Mutations in a minibinder against a nucleoside diphosphate kinase regulator

The target is the nucleoside diphosphate kinase regulator from Pelagibacterium, possibly one domain of it: MSLFQVDGALPEIVVSRDDFIILSKLASAANTETGEDLIGELERATIAETETLPANVVRMGATVSYSIAGEAPRTVRLVYPADADIASGAISVLTPIGTALLGLKPGQSIGWTATDGRELQLKVIAVFGGSYDAGRPQQRASAPETPEDPGPFAA
The starting minibinder, 88 residues long and the first template: SREEYERAYREVVERLKRFLVEDLDVDPEEADELIEFQLERLAEITGAPSGEEYALSQFASGQSPEDFLRMMKVLLKRRVERRRRAAQ

Predicted starting complex, target first:
Amino acid sequence: MSLFQVDGALPEIVVSRDDFIILSKLASAANTETGEDLIGELERATIAETETLPANVVRMGATVSYSIAGEAPRTVRLVYPADADIASGAISVLTPIGTALLGLKPGQSIGWTATDGRELQLKVIAVFGGSYDAGRPQQRASAPETPEDPGPFAA
Amino acid sequence: SREEYERAYREVVERLKRFLVEDLDVDPEEADELIEFQLERLAEITGAPSGEEYALSQFASGQSPEDFLRMMKVLLKRRVERRRRAAQ
């Protein structure tokens, strides 16, 4: 996955201090291309104190409504890999869509180049807070039961 | 021991410099600056007294020096790529 902004620079993202710490370790331990993409997003992120992160910023555990290429919105919950569940709409942060959503807020867009060369754009429509079970460190990476999200056209 | 962790940290820094210089063609002085910048940023984010102290605390808590090195390589590679795009 190659992230880019259709109209110029990538959108500014904001990530909580706690999410940065957990996700950087999880992403590096995964040792995958998606993990490297996640570390890249974390590297460019503005880091905020966890207690002051605005409620409309996508964080771990958030429920996010987004659209791709102006199509009908989809709603997902952003989770760690071990909690991913397609049937309940829970997507792993270690997927292309999950990585792209992290740190965005409503109105922001982020683009990427699909494996077939198409340039796609994701736009965040709404974010609903939902702390990820505060204080519980259950983010051990595990292999998903299904293949990794194959990109923005999957599901 | 702390002495073992300090040795591992120095090896990580040496390997990061070789990576930047040899694999990414970064000037040696720029490579030193980038490594220091990234370590200081990690220290600020995590609340550690310094980048070295952060790395030592991670080794002591069980993170392998190889995983730490891999994380740092990706962080540095992405920063180099962004700087080069901005300069073009």

The site on the target combines helical residues (Arg17 to Ser28, then Glu36 to Arg44) with loop residues Asn31 and Ala45 and strand residue Ile47. It has greasy spots at Phe20, Ile21, Ile39 and Ile47, and acidic ones at Glu36, Asp37 and Glu43. The binder meets it mainly with helices 2 and 4. Structures and changes in binding alike are computed here, not measured.

1. Mutant 1 carries two helix 2 mutations, arginine 41 to glutamate and glutamate 44 to alanine. In the template, the Arg41 side chain hydrogen-bonds to the backbone of target Glu43 and Ala45, while the backbone of Glu44 hydrogen-bonds to target Arg17. The mutant is far less likely to bind, by the model, and its placement is too uncertain to read new contacts. An acid at 41, close to target Glu43, probably contributes through like charge.

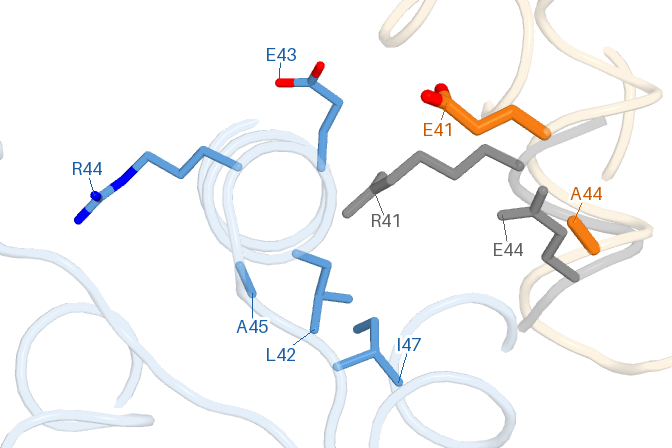
Arginine 41 to glutamate and glutamate 44 to alanine, old side chains gray and new ones orange, with target Leu42, Glu43, Arg44, Ala45 and Ile47 in blue. Throughout, dashed lines are the polar contacts of just the one model drawn; the discussion ignores those that don't recur across predictions.

2. Mutant 2 repeats arginine 41 to glutamate and adds glycine 47 to alanine, in a loop where Gly47 has no steady contact with the target. The pair is predicted to weaken binding. Glu41 holds nothing on the target, and Ala47 only grazes target Arg17. Thr46 gains contact with target Phe20, but Gln58 loses its hydrogen bond to target Lys25 and Met71 loses target Ser24 and Ser28. Loss of the arginine's hydrogen bonds likely matters, though the mutations are not separated.

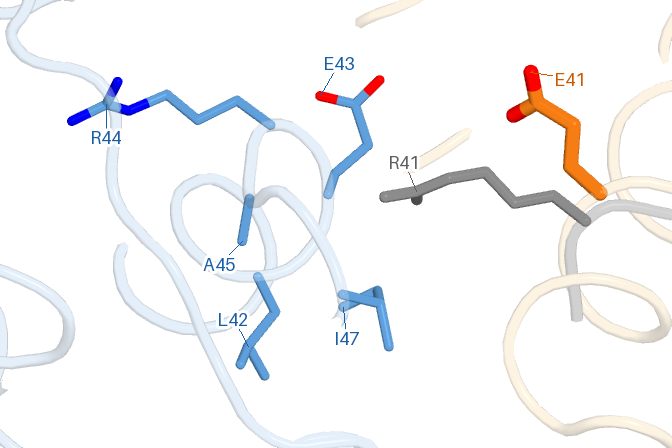
Arginine 41 to glutamate, with target Leu42, Glu43, Arg44, Ala45 and Ile47.

3. Mutant 3 changes helix 4 twice: aspartate 67 to asparagine and arginine 79 to glutamate. Asp67 makes only slight contact with target Ser28, whereas Arg79 packs against target Glu43 and forms a salt bridge with it. Together the mutations are expected to hurt binding. Asn67 now rests on target Ala29, but Glu79 faces target Glu43 with the same charge, a likely source of the loss. Arg41 and Arg78 both form salt bridges with that glutamate instead, and Met71 again loses its serine contacts.

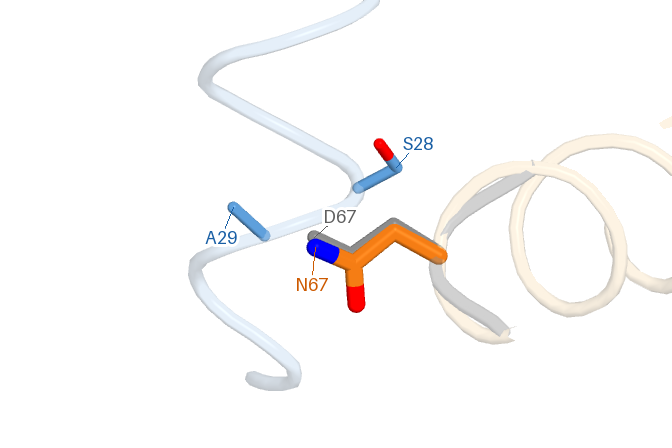
Aspartate 67 to asparagine, the old binder laid onto the new pose, with target Ser28 and Ala29.

4. Mutant 4 combines aspartate 27 to serine, in a loop away from the target, with glutamate 44 to arginine on helix 2. Glu44 still offers its backbone hydrogen bond to target Arg17. The mutant is more likely to bind, by the model, and becomes the template. Yet Arg44 merely grazes target Arg17, and the backbone hydrogen bond is gone. Arg41 adds one to the backbone of target Leu42, but the contacts do not clearly explain the gain.

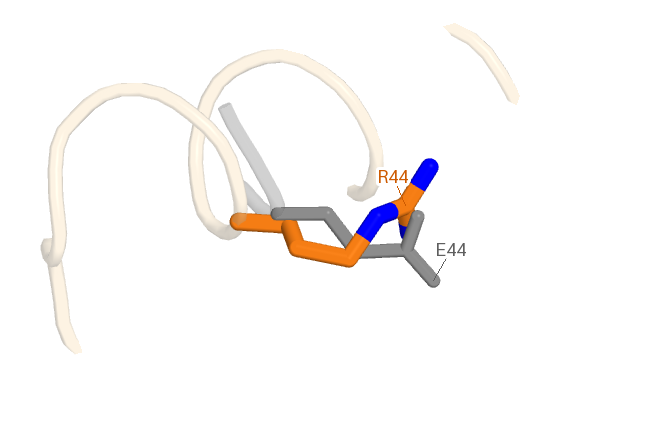
Glutamate 44 to arginine, with no target residue close enough to be drawn.

5. Mutant 5 swaps two helix 4 arginines for glutamine, at 70 and 85. The Arg70 side chain hydrogen-bonds to target Asn31 and to the backbone of target Ser28, and also packs against Asn31; Arg85 has no steady contact. A large predicted loss follows, with no reliable placement for the mutant. Since only Arg70 touches the target, its shorter, uncharged replacement is the likelier cause, but the mutations are not tested apart.

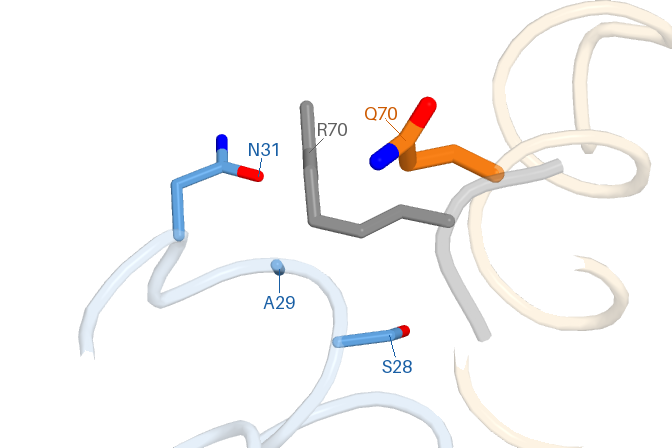
Arginine 70 to glutamine, with target Ser28, Ala29 and Asn31.

6. Mutant 6 has three mutations: isoleucine 45 to tyrosine on helix 2, and arginine 70 to serine and valine 74 to arginine on helix 4. Ile45 packs between target Phe20 and Ile47, Arg70 holds target Ser28 and Asn31, and Val74 lies against target Glu36 and Ile39. Binding is predicted to weaken greatly, and the model cannot place the mutant with confidence. All three positions are in contact, so the loss cannot be assigned to one of them.

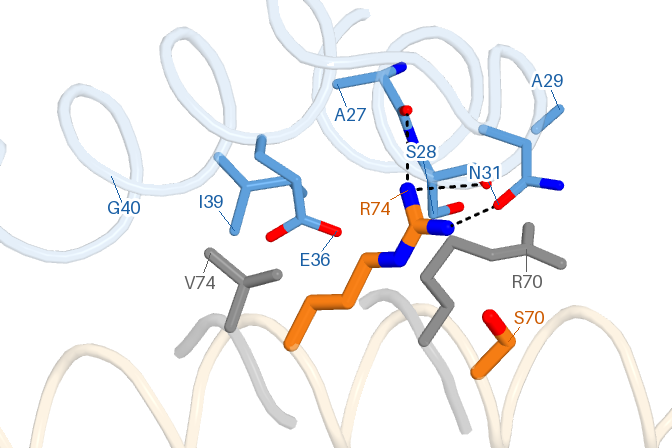
Valine 74 to arginine and arginine 70 to serine, with target Ala27, Ser28, Ala29, Asn31, Glu36, Ile39 and Gly40.

7. Mutant 7 pairs methionine 71 to arginine with arginine 79 to glutamine, both on helix 4. Met71 packs against target Ser24 and Ser28; Arg79 forms a salt bridge with target Glu43. By the model, this mutant is far less likely to bind, and its pose is unreliable. One change puts a charge where a nonpolar side chain packs, the other removes a charge that pairs with an acid; either could plausibly hurt.

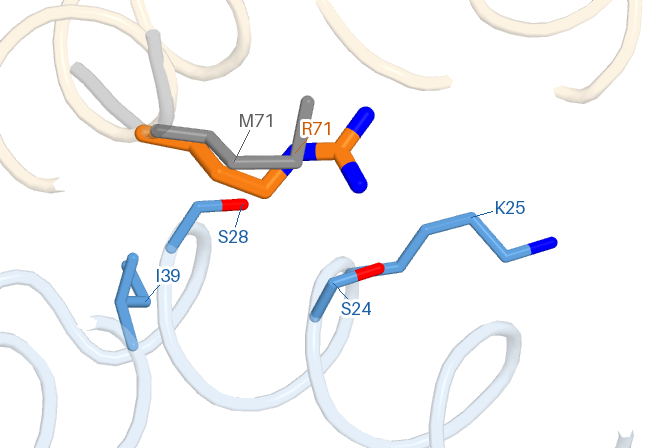
Methionine 71 to arginine, the mutant laid onto the earlier design's pose, with target Ser24, Lys25, Ser28 and Ile39.

8. Mutant 8 joins serine 61 to asparagine, on helix 3 and out of contact, with aspartate 67 to leucine on helix 4. Asp67 lightly touches target Ser28 and Ala29. The pair is predicted to strengthen binding, and the mutant is the new template. Leu67 touches the same two residues just as lightly. A nonpolar side chain may suit target Ala29 better than a charged one, but the contacts hardly change and Asn61 may share the effect.

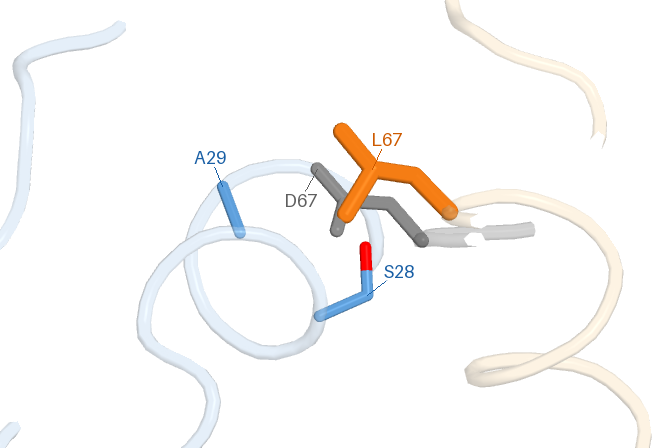
Aspartate 67 to leucine, with target Ser28 and Ala29.

9. Mutant 9 carries glutamine 38 to asparagine on helix 2 and arginine 78 to tyrosine on helix 4. Gln38 hydrogen-bonds to target Glu43. Arg78 forms a salt bridge with target Asp37, hydrogen-bonds to the backbone of target Glu36 and packs on target Gly40. The change is expected to hurt badly, and no trustworthy pose emerges. Tyrosine cannot replace the positive charge facing Asp37, a probable part of the loss.

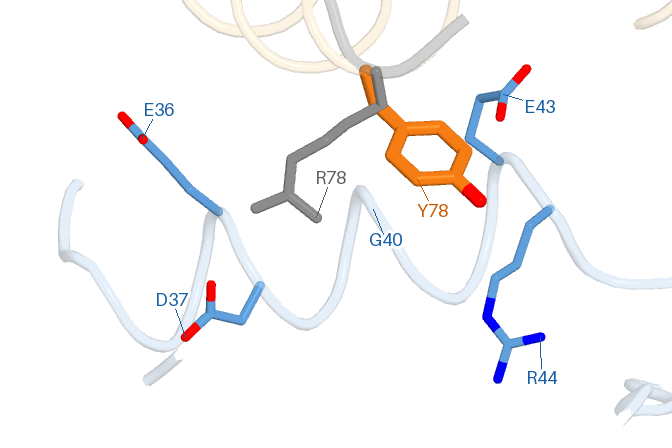
Arginine 78 to tyrosine, the mutant laid onto the earlier design's pose, with target Glu36, Asp37, Gly40, Glu43 and Arg44.

10. Mutant 10 brings phenylalanine 37 to tyrosine on helix 2, glutamine 58 to tryptophan on helix 3, and arginine 78 to lysine on helix 4. Phe37 has no steady contact, Gln58 hydrogen-bonds to target Lys25, and Arg78 has the contacts just described. The result is a predicted gain, and this mutant takes over as the template. Trp58 packs on target Lys25, Tyr37 grazes target Glu43, and Lys78 keeps the salt bridge with Asp37 while Lys77 gains one with target Glu36. Arg70 loses its hydrogen bond to target Asn31. Keeping a positive charge at 78 probably helps, but the three mutations share the credit.

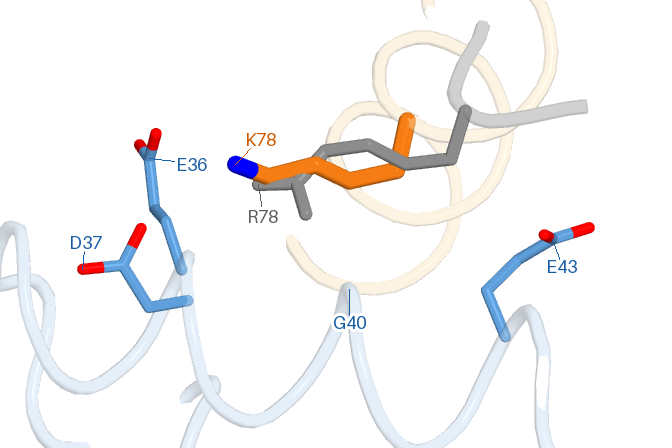
Arginine 78 to lysine, with target Glu36, Asp37, Gly40 and Glu43.

11. Mutant 11 places tryptophan at two leucines, 42 on helix 2 and 69 on helix 4. Leu42 packs on target Phe20; Leu69 has no steady contact. The mutant is less likely to bind, by the model, although Trp42 reaches target Phe20, Ile21 and Ser24. The binder shifts on the target, perhaps because tryptophan is too bulky here, so additional contact does not bring a predicted benefit.

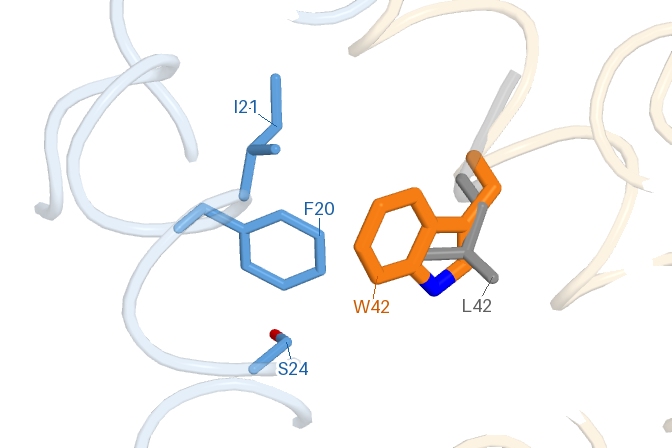
Leucine 42 to tryptophan, with target Phe20, Ile21 and Ser24.

12. Mutant 12 pairs alanine 60 to aspartate, on helix 3 and out of contact, with leucine 75 to tryptophan on helix 4. Leu75 packs on target Ile39 and Glu43. Binding is predicted to weaken. Trp75 spreads over target Phe20, Ser24, Ile39, Leu42 and Glu43, but the pose shifts, Gln38 loses its hydrogen bond to Glu43 and Leu67 leaves target Ala29. Size is again a plausible cause, not an isolated one.

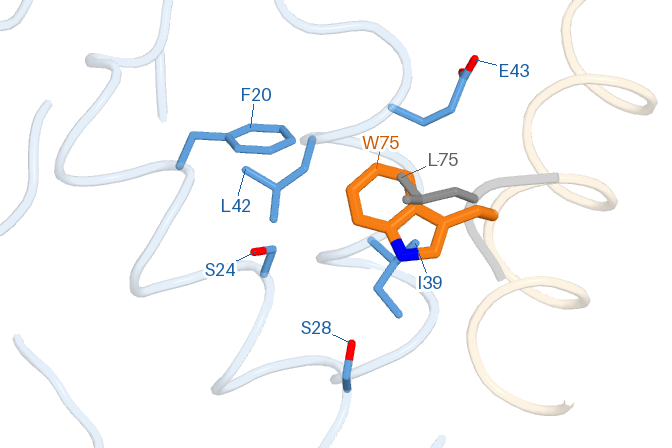
Leucine 75 to tryptophan, with target Phe20, Ser24, Ser28, Ile39, Leu42 and Glu43.

13. Mutant 13 joins tyrosine 5 to methionine, on helix 1 without steady contact, and arginine 70 to tyrosine on helix 4. Arg70 now hydrogen-bonds to the backbone of target Ser28 and packs on target Asn31. Predicted binding is about the same, so the template stays. Tyr70 packs on target Ser28, Asn31 and Glu36 and hydrogen-bonds to the last two, which may offset the loss of arginine's contacts.

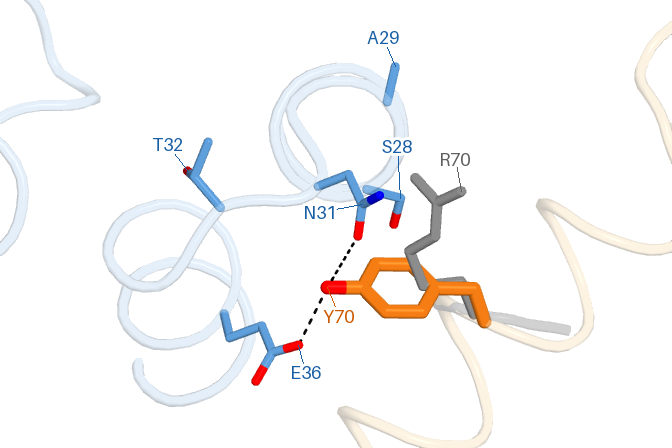
Arginine 70 to tyrosine, with target Ser28, Ala29, Asn31, Thr32 and Glu36.

14. Mutant 14 carries glutamate 11 to methionine on helix 1 and valine 74 to methionine on helix 4. Glu11 packs on target Phe153, in a loop; Val74 packs on target Glu36 and Ile39. The model expects essentially no change, and the template is kept. Met74 holds both contacts and adds target Ser28, whereas Met11 loses Phe153 and the salt bridges of Lys77 and Lys78 disappear. These gains and losses may balance.

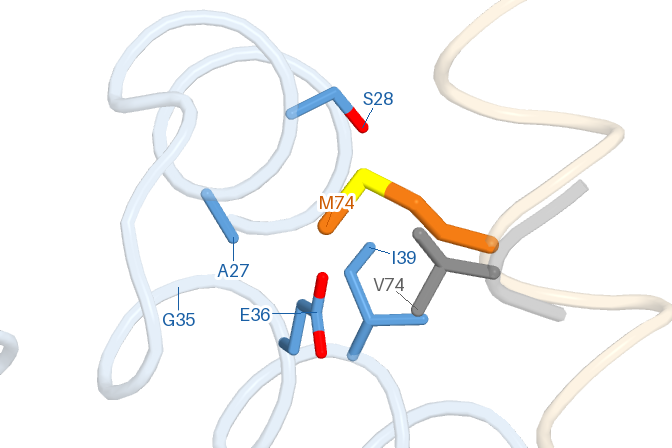
Valine 74 to methionine, with target Ala27, Ser28, Gly35, Glu36 and Ile39.

15. Mutant 15 combines phenylalanine 59 to glutamate, on helix 3 and out of contact, with arginine 79 to asparagine on helix 4. Arg79 packs on target Glu43 and forms a salt bridge with it. The pair is predicted to weaken binding. Asn79 still packs there and hydrogen-bonds to Glu43, but it has no charge to pair with the acid, a likely handicap. Trp58 also loses target Lys25, and Glu59 may contribute.

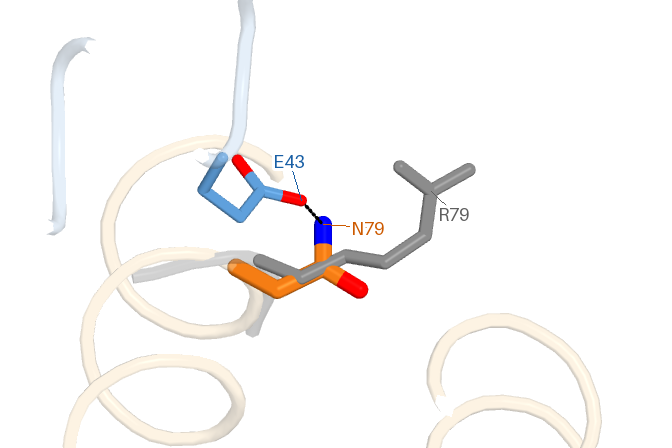
Arginine 79 to asparagine, with target Glu43.

Mutant 10 remains the template and is the overall best, with a large predicted gain over the starting design: SREEYERAYREVVERLKRFLVEDLDVSPEEADELIEYQLERLARITGAPSGEEYALSWFANGQSPELFLRMMKVLLKKRVERRRRAAQ

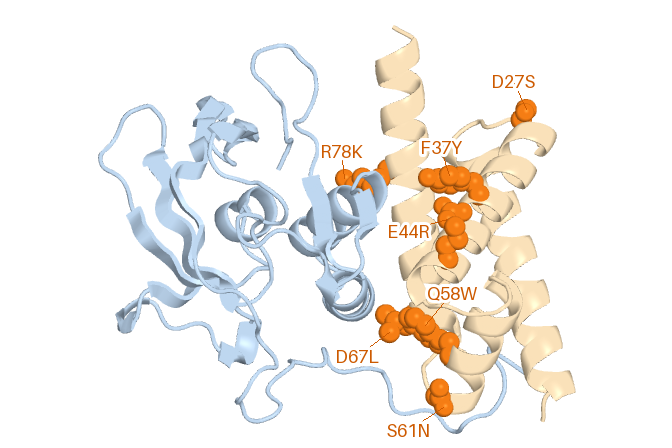
The whole final complex, target pale blue and binder pale orange, with side chains that differ from the start as orange spheres.

What this target wants, as far as the predictions go, is positive charge facing its acids and modest nonpolar side chains between them. Position 79 favors arginine against target Glu43: glutamate, glutamine and asparagine all accompany losses. Position 78 favors a basic residue near Asp37, with lysine accepted and tyrosine not. Arginine 41 is best kept, since both mutants with glutamate there do worse. Arg82, which also pairs with Glu43, is never varied.

For the greasy contacts, the predictions favor leucine at 42 and 75, where tryptophan touches more but comes with a shifted pose and weaker predicted binding. Position 74 tolerates valine or methionine; arginine there, as at 71, appears only in mutants with large losses. Ile45 looks worth keeping, on less certain evidence. Position 70 takes arginine or tyrosine, while glutamine and serine coincide with large losses. Leucine at 67, tryptophan at 58 and arginine at 44 all arrive in improved mutants, but always with company, so their own shares remain unknown. The mutations to avoid are acids facing Glu43, the loss of charge at 78 or 79, and oversized aromatics at 42 and 75.